The binder covers a stretch of a lytic transglycosylase domain-containing protein from Methylovirgula, where helices and loops present tyrosines, methionines, a valine and exposed arginines. It also reaches the hydrophobic segment near the target's N terminus.

Target sequence: MTSPLPRSIIVGIAATLLCSAAAATQSHASNFDLLIARYAHRHGIPEHLLHRLIAKESGYNAAACTRRYYGLMQITYVTARGMGYHGTPRGLLDPEVNLTYGVPYLANAYRLSGGSESRALRLYSSGYYNTAKRRHMLNEMRNAASPTLEKPASPQTVAR

Starting minibinder, 66 residues: MRRLRRRRREKMNFGTYQALKNFKESGGEEALESEDISENDEEFLAEVLDEYFDDPEELKEFLREL

The predicted pose of the binder on its target:
Amino acid sequence: MTSPLPRSIIVGIAATLLCSAAAATQSHASNFDLLIARYAHRHGIPEHLLHRLIAKESGYNAAACTRRYYGLMQITYVTARGMGYHGTPRGLLDPEVNLTYGVPYLANAYRLSGGSESRALRLYSSGYYNTAKRRHMLNEMRNAASPTLEKPASPQTVAR
Amino acid sequence: MRRLRRRRREKMNFGTYQALKNFKESGGEEALESEDISENDEEFLAEVLDEYFDDPEELKEFLREL
């Protein structure tokens, strides 16, 4: 039996997982408010919390790329995969992609925090696996594909 | 060095935990055995191995226990 997993396949990827050269210095058009409101509402978190996180993590720079952290929410590729992402690491620099896979992760932190925005930010930054495990909430964590917490508010979205 | 990665596994963030669970549920253990691993999975696995595991056999053991 040969080695179950060739080291050359795995080792050859490590350098590519760091953000390439200096992050794109261009910022996207400045108005992310609509997207932020939409994604915060979809996942049942306060808009203010999402704004606080984006301001802290990237300063609203969708092209922010630091070591292994990408975009508006400075999410890692592995975390995005955990939230259901299947694209490339650099695809996380797209603002809508970043929010699609980052906001569920923050929303889980918010739920674990018991509704404390400051604690949610700390849980988001440090990871919350052990907290969720101790509280027996691992099975209740959500991802990007989880049903929205937003109730259908318009007749177009309500089954009649 | 080996102890550092074990300590990091004890502090594994939920995103990584869930990514490994998703990988297992999508047939990742079989892909690892057959060496039929997509480019995106190679990138994902390289990051996870660099951070949390000493070698691929430790990763396989972790996946079996998920």
């Amino acid at each position: 039996m040969t080695s179950p997993l060739p080291r050359s396949i795995i080792v050859g990827i490590a350098a590519t997982l760091l953000c390439s050269a200096a992050a794109a210095t261009q910022s996207h058009a400045s108005n992310f408010d609509l997207l932020i409101a939409r994604y915060a509402h979809r996942h049942g978190i306060p808009e203010h919390l999402l704004h606080r996180l984006i301001a802290k993590e990237s300063g609203y720079n969708a092209a922010a790329c630091t070591r292994r952290y990408y975009g508006l929410m400075q999410i890692t590729y592995v975390t995005a995969r955990g939230m259901g992402y299947h694209g490339t690491p650099r695809g996380l620099l797209d603002p809508e992609v970043n929010l699609t896979y980052g906001v569920p992760y923050l929303a889980n932190a918010y739920r674990l925090s018991g509704g404390s925005e400051s604690r949610a930010l700390r849980l988001y930054s440090s990871g919350y696996y052990n907290t969720a495990k101790r509280r027996h909430m691992l099975n209740e964590m959500r991802n990007a594909a989880s049903p929205t917490l937003e109730k259908p508010a318009s007749p177009q979205t309500v089954a009649r | 060095m080996r102890r550092l990665r074990r300590r990091r596994r004890e502090k594994m963030n939920f995103g990584t935990y869930q990514a490994l669970k998703n990988f297992k549920e999508s047939g990742g253990e079989e892909a690892l055995e057959s060496e039929d691993i997509s480019e995106n999975d190679e990138e994902f696995l390289a990051e996870v191995l660099d951070e949390y595991f000493d070698d691929p056999e430790e990763l396989k053991e972790f996946l079996r226990e998920l």

All structures and outcomes here are model predictions, and experiments could show something different. Each candidate is built from, and compared with, the best design so far: the incumbent. Swaps are always in the binder.

## Candidate 1: position 47

What swapping Glu47 to Asp does to predicted binding, relative to the incumbent, is essentially nothing. In the binder's fourth helix, Glu47 lies against target Arg68 and Val78. The shorter Asp gives up Val78 but forms a salt bridge with Arg68, plausibly an even trade. Glu stays.

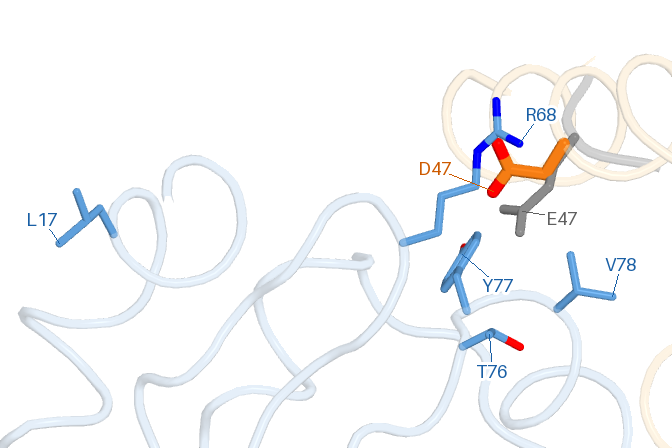
Glu47 to Asp near target Arg68, Tyr77 and Val78, with the old side chain gray, the new one orange and target residues blue. Here and below, any dashes link polar atoms that lie close in one sampled model; the text follows the consensus of the predictions, so the two can differ.

## Candidate 2: position 45

The binder is altered by swapping Leu45 to Ala, and its modelled grip stays as it was. Neither side chain at this fourth-helix position steadily touches the target. Binder Glu47 moves from target Arg68 and Val78 to Tyr77, and binder Pro56 leaves target Leu5, at no apparent net cost. Leu stays.

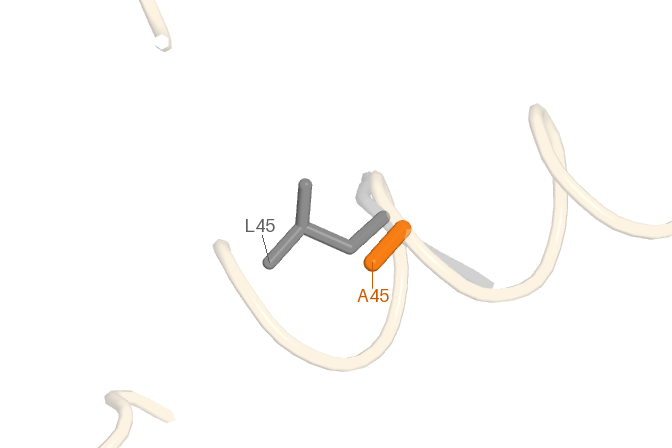
Leu45 to Ala, with no target residue close enough to draw.

## Candidate 3: position 46

Bottom line on Ala46 to Lys: predicted binding is unaffected. Ala46 rests on target Ile10 and Ile13, whereas the long, charged Lys finds no steady partner. That small hydrophobic contact seems dispensable. The incumbent stands.

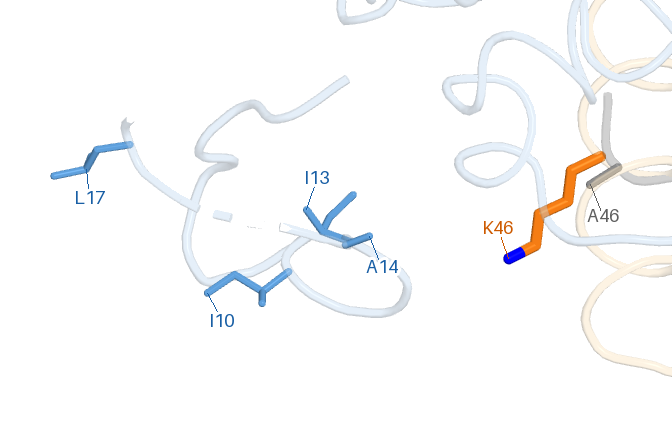
Ala46 to Lys beside target Ile10 and Ile13.

## Candidate 4: positions 17, 41 and 44

Together, Tyr17 to Gln, Asp41 to Pro and Phe44 to Tyr sharply reduce predicted binding. In the incumbent, Tyr17 leans on target Tyr129, Asp41 pairs with target Arg81, and Phe44 sits against target Tyr77, Val78 and Arg81.

The candidate has no reliable docked arrangement. Proline removes a charge and may disturb the fourth helix, while a hydroxyl at 44 might be awkward to bury, but the blame cannot be divided. All three are dropped.

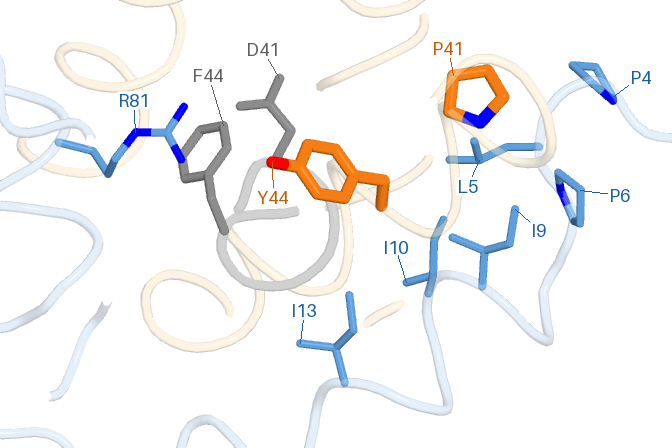
Phe44 to Tyr and Asp41 to Pro, laid onto the earlier design's pose, with target Ile9, Ile13 and Arg81 among the residues drawn.

## Candidate 5: position 16

Swapping Thr16 to Ser tightens the predicted grip. Thr16, in the second helix, presses on target Val78; Ser, lacking the methyl group, only grazes it. Binder Pro56 also loses target Leu5. Lost contacts do not explain a gain, although less bulk may let the helix settle more comfortably. Ser16 joins the incumbent.

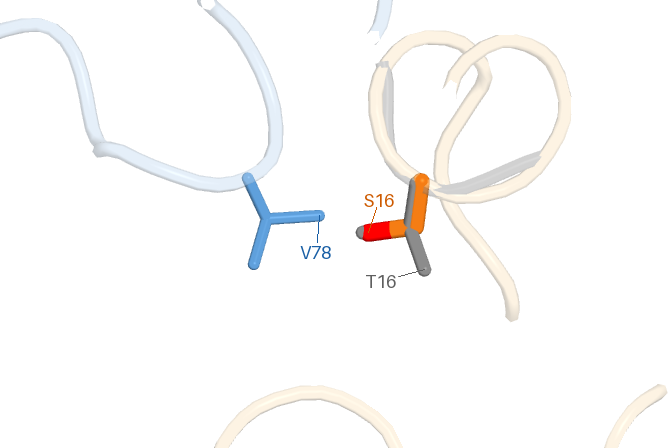
Thr16 to Ser next to target Val78.

## Candidate 6: position 43

The verdict on Glu43 to Gln is improved binding in the model. In the incumbent, this fourth-helix Glu touches target Tyr77 and Pro89. Gln retains only Tyr77, and binder Glu47 slips off target Val78. A neutral amide may be easier than a carboxylate to place against this largely nonpolar patch. Gln43 is carried forward.

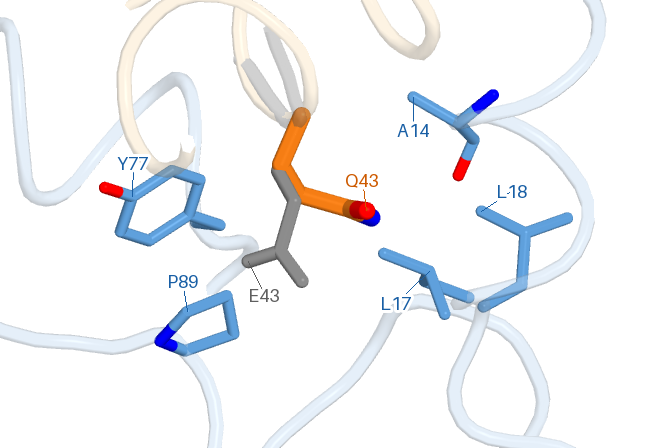
Glu43 to Gln near target Tyr77 and Pro89, with the old binder laid onto the new pose.

## Candidate 7: position 42

Changing Glu42 to Phe does essentially nothing to computed binding. Glu42 has no steady partner in the incumbent, while the ring reaches target Ser8 and Ile9. Extra contact with this N-terminal segment apparently earns little, and the swap is left behind.

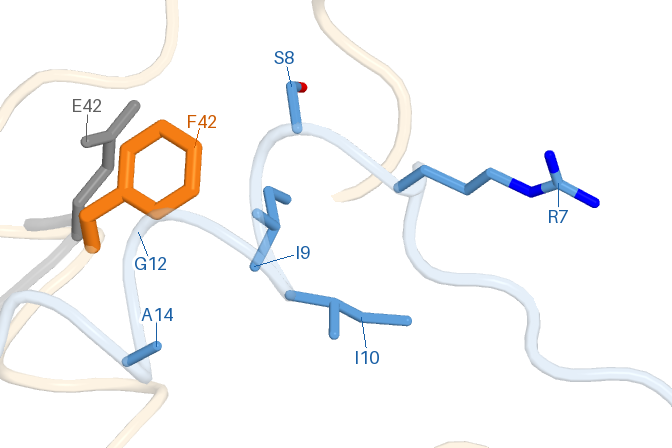
Glu42 to Phe beside target Ser8 and Ile9.

## Candidate 8: position 19

With Ala19 swapped to Glu, the binder's predicted grip loosens drastically. Ala19 tucks its methyl group from the second helix against target Val78 and Arg81. With Glu, no dependable pose emerges. An acid near an arginine may look attractive, but there is probably no room for it. Ala stays.

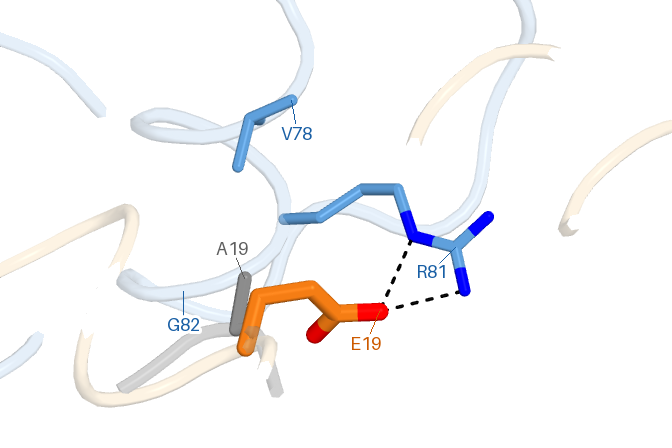
Ala19 to Glu facing target Val78, Arg81 and Gly82.

## Candidate 9: positions 13 and 42

Bottom line on Asn13 to Ser with Glu42 to Gln: better predicted binding. Position 13, in the loop before the second helix, touches target Gly127 both before and after, and neither residue at 42 has a steady contact.

The pose shifts, however. Binder Asn40 gains a hydrogen bond to the backbone of target Gly87, and binder Glu47 recovers target Val78. The benefit may come from this reseating, which cannot be assigned to either swap. Both are kept.

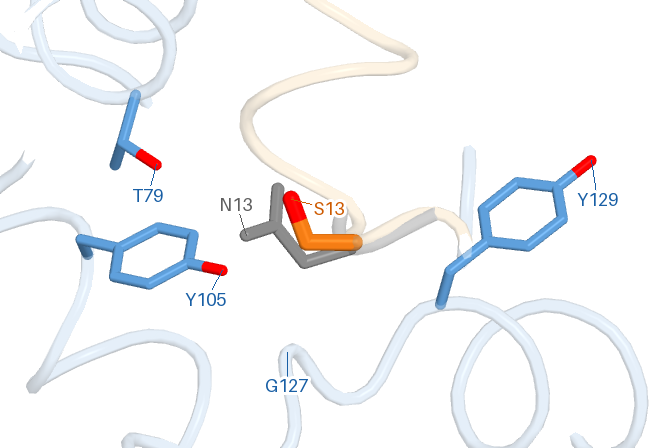
Asn13 to Ser among target Thr79, Tyr105, Gly127 and Tyr129.

## Candidate 10: positions 14, 18, 22 and 41

The combined effect of Phe14 to Ile, Gln18 to Asp, Asn22 to Asp and Asp41 to Tyr is to reduce predicted binding severely. Phe14, in the second helix, fills a pocket formed by target Met83, Tyr105, Tyr128, Tyr129, Leu138 and Met141, and makes a backbone hydrogen bond with target Gly127. Gln18 covers target Gly82, Asn22 hydrogen-bonds to the backbone of target Arg81 and Gly82, and Asp41 pairs with Arg81.

The model cannot place this candidate with confidence. Losing a ring, an amide donor and a salt bridge could each hurt, so no single culprit emerges. None is kept.

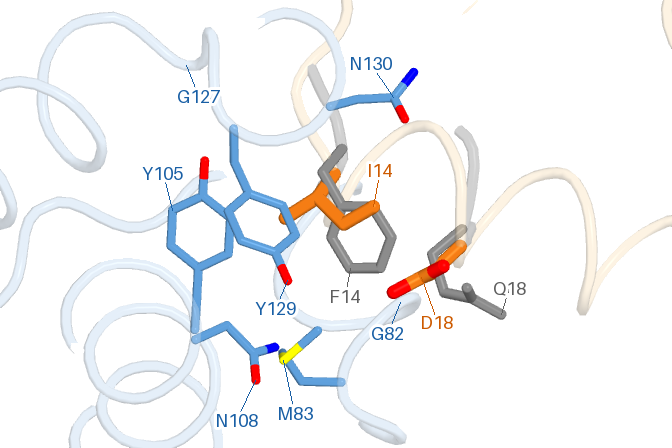
Phe14 to Ile and Gln18 to Asp near target Gly82, Met83, Tyr105 and Tyr129.

## Candidate 11: position 33

Swapping Glu33 to Asp leaves the expected grip as it was. This third-helix position has no steady target contact with either acid, and the charge is conserved. The incumbent stands.

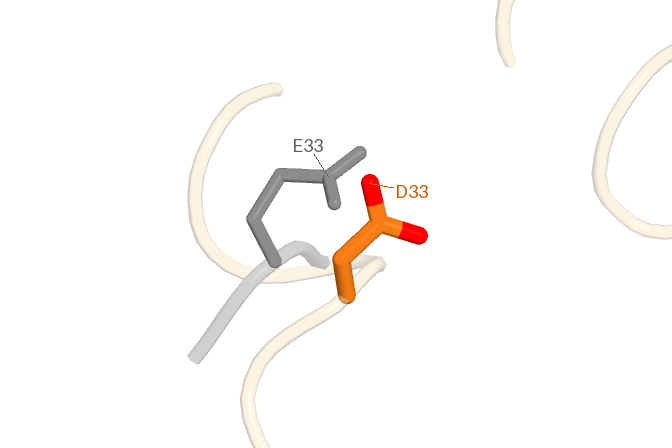
Glu33 to Asp, with the old binder laid onto the new pose and no target residue close enough to draw.

## Candidate 12: position 19

The verdict on Ala19 to Asn is much poorer predicted binding. The snug fit against target Val78 and Arg81 gives way to an uncertain pose. Since neutral Asn fares badly just as Glu does, size or polarity is a likelier problem than charge alone. Ala stays.

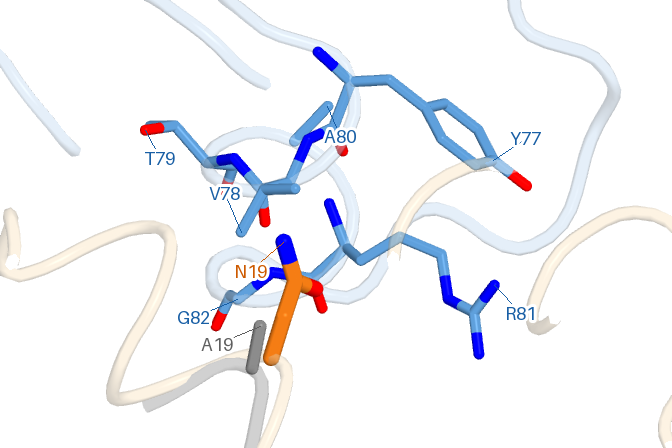
Ala19 to Asn, laid onto the earlier design's pose, near target Val78, Arg81 and Gly82.

## Candidate 13: positions 13, 14 and 43

Swapping Ser13 to Asp, Phe14 to Thr and Gln43 to Glu greatly reduces modelled binding. The pose shifts, and Asp13 trades target Gly127 for contact with Tyr105 and a hydrogen bond to Thr79. Thr14 hydrogen-bonds to target Tyr128 and touches Tyr129, but loses the rest of the pocket and the backbone bond to Gly127. Glu43 sits on target Pro89 instead of Tyr77.

The new hydrogen bonds apparently cannot repay a mostly emptied pocket, although undoing the earlier swap at 43 may also contribute. All three are discarded.

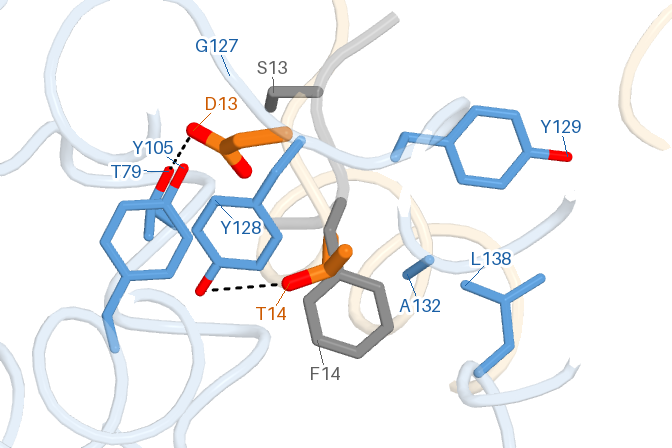
Phe14 to Thr and Ser13 to Asp near target Thr79, Tyr105, Tyr128 and Tyr129.

## Candidate 14: positions 14, 17, 26 and 47

The binder is altered by Phe14 to Tyr, Tyr17 to Gln, Ser26 to Glu and Glu47 to Asp, and its predicted grip tightens. Tyr14 preserves the ring's pocket contacts and the backbone bond to target Gly127, while Gln17 still lies on target Tyr129. Glu26 reaches from the second helix to hydrogen-bond with target His86, where Ser had no steady contact. Asp47 again exchanges target Val78 for a salt bridge with Arg68.

The pose shifts too, bringing binder Gln43 onto target Pro89 and binder Phe44 onto target Tyr77. Asp47 alone made no difference earlier, so the gain probably involves the other swaps or their combination. All four enter the incumbent.

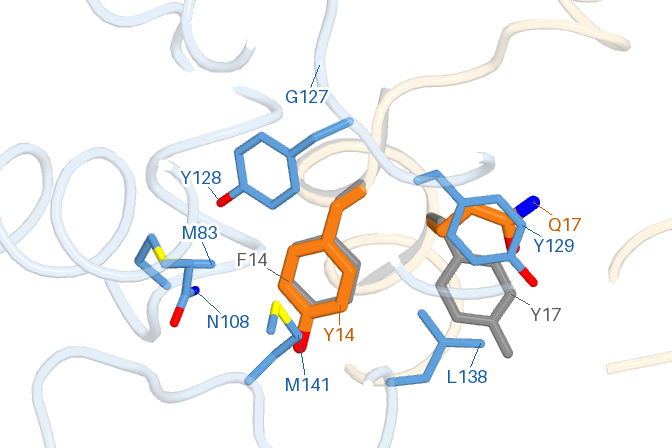
Phe14 to Tyr and Tyr17 to Gln near target Met83, Tyr128, Tyr129 and Met141, with the old binder laid onto the new pose.

## Candidate 15: positions 13, 18, 33 and 46

Bottom line on Ser13 to Asp, Gln18 to Met, Glu33 to Asp and Ala46 to Ser: poorer predicted binding. Asp13 leaves target Gly127 to hydrogen-bond with Tyr105. Met18 stays on target Gly82, and positions 33 and 46 have no steady contacts.

Three binder residues lose hydrogen bonds: Tyr14 to target Gly127, Asn22 to target Gly82, and Glu26 to target His86. Asp13 may be pulling the second helix out of place, but it is not tested alone. The incumbent stands.

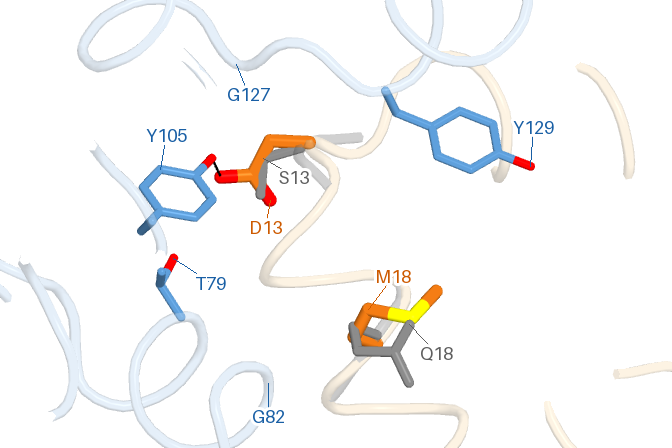
Ser13 to Asp and Gln18 to Met near target Gly82, Tyr105 and Gly127.

## Candidate 16: position 18

On its own, Gln18 to Met does essentially nothing to predicted binding. Both side chains lie over target Gly82, which seems to accept a flexible neighbour whether polar or greasy. Met18 is therefore unlikely to explain the previous loss by itself. Gln remains in the incumbent.

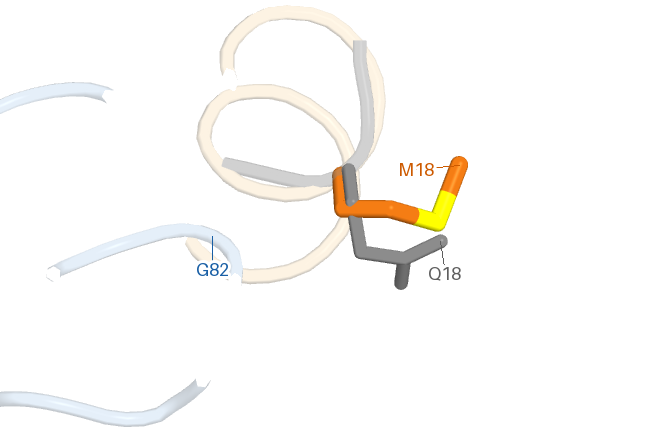
Gln18 to Met over target Gly82.

## Candidate 17: positions 18, 31 and 45

Swapping Gln18 to Met, Ala31 to Ile and Leu45 to Ile tightens the computed grip. Met18 still covers target Gly82, and positions 31 and 45, in the third and fourth helices, make no steady target contact before or after. Binder Glu26, however, gains a salt bridge with target Arg81.

Since Met18 alone changes little, the isoleucines may help indirectly by adjusting how the binder's helices pack together. All three are carried forward.

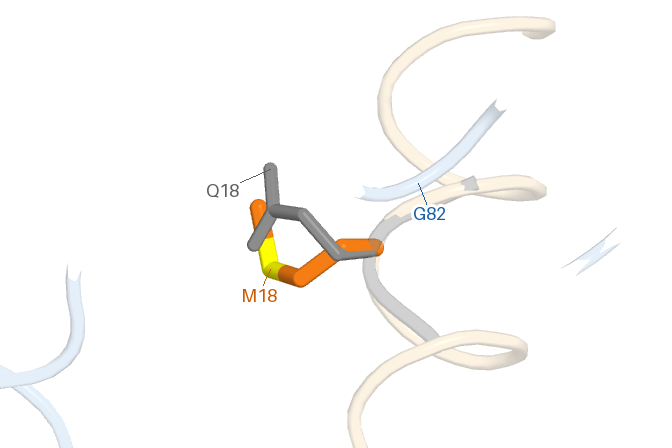
Gln18 to Met beside target Gly82.

## Candidate 18: position 14

The verdict on Tyr14 to Met is far poorer binding in the model. Tyr14 fills the pocket lined by target tyrosines and methionines, and with Met no trustworthy pose remains. This lone swap suggests that hydrophobicity is not enough and the pocket needs a broad, rigid ring. That fits the losses in the candidates carrying Ile or Thr here. Tyr stays.

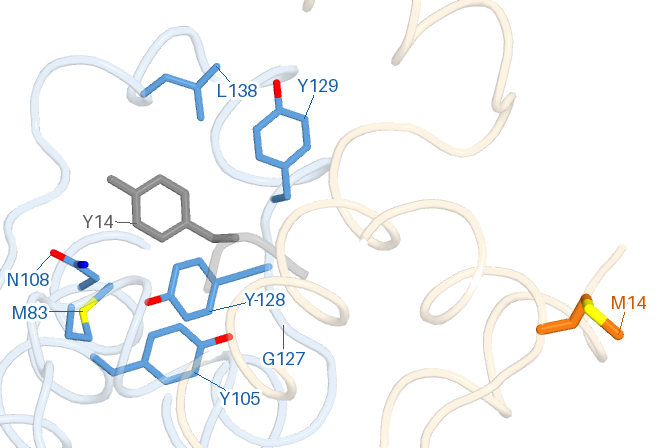
Tyr14 to Met, laid onto the earlier design's pose, among target Met83, Tyr105, Tyr128, Tyr129 and Leu138.

## Candidate 19: positions 11 and 46

What Lys11 to Arg and Ala46 to Ser do to predicted binding is essentially nothing. Either basic residue in the first helix just brushes target Asn130. Ala46 skims target Gly12, Ile13 and Thr16, and Ser gives up that marginal contact. Neither is kept. The tolerance for Ser46 also adds to the suspicion that Asp13 drove the loss in candidate 15.

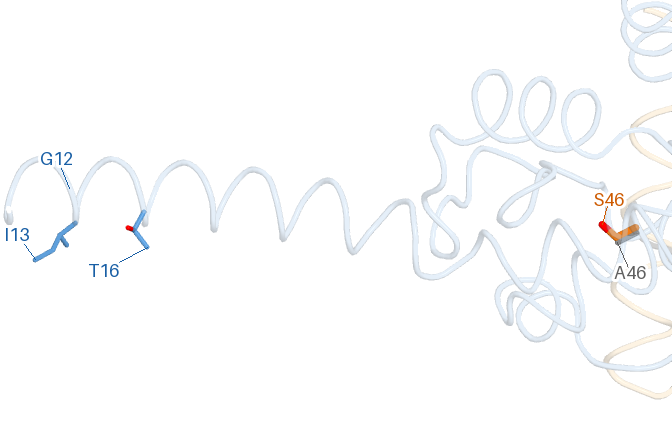
Ala46 to Ser near target Gly12, Ile13 and Thr16.

## What this target wants

The overall best is candidate 17, which has a confidently modelled interface and is predicted to bind far better than the start. It carries Ser13, Tyr14, Ser16, Gln17, Met18, Glu26, Ile31, Gln42, Gln43, Ile45 and Asp47.

Final sequence: MRRLRRRRREKMSYGSQMALKNFKEEGGEEILESEDISENDQQFIADVLDEYFDDPEELKEFLREL

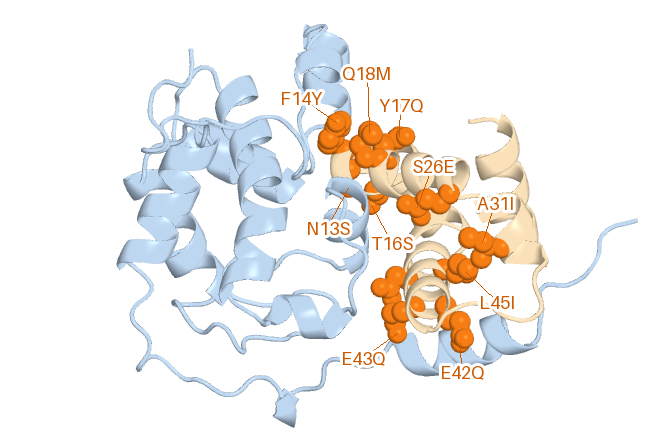
The whole final complex, with the target pale blue, the binder pale orange and side chains that differ from the start shown as orange spheres.

The predictions favor an interface carried by the binder's second and fourth helices. The clearest needs are an aromatic ring, Phe or Tyr, at binder position 14 and a tiny Ala at 19 against target Val78 and Arg81. Ser is preferred to Thr at 16, and neutral Gln to Glu at 43.

Around these, the best model places binder Phe44 on target Tyr77, Val78 and Arg81, and uses the amides of binder Asn22 and Asn40 to meet the target backbone. Binder Glu26 and Asp41 pair with target Arg81, while binder Asp47 and Asp50 sit against target Arg68. These contacts look worth preserving, though most are not tested individually.

The predictions argue against nonaromatic residues at 14, larger polar ones at 19 and, less certainly, Asp at 13 or losing the acid at 41. Adding contact with the target's N-terminal segment shows no expected benefit.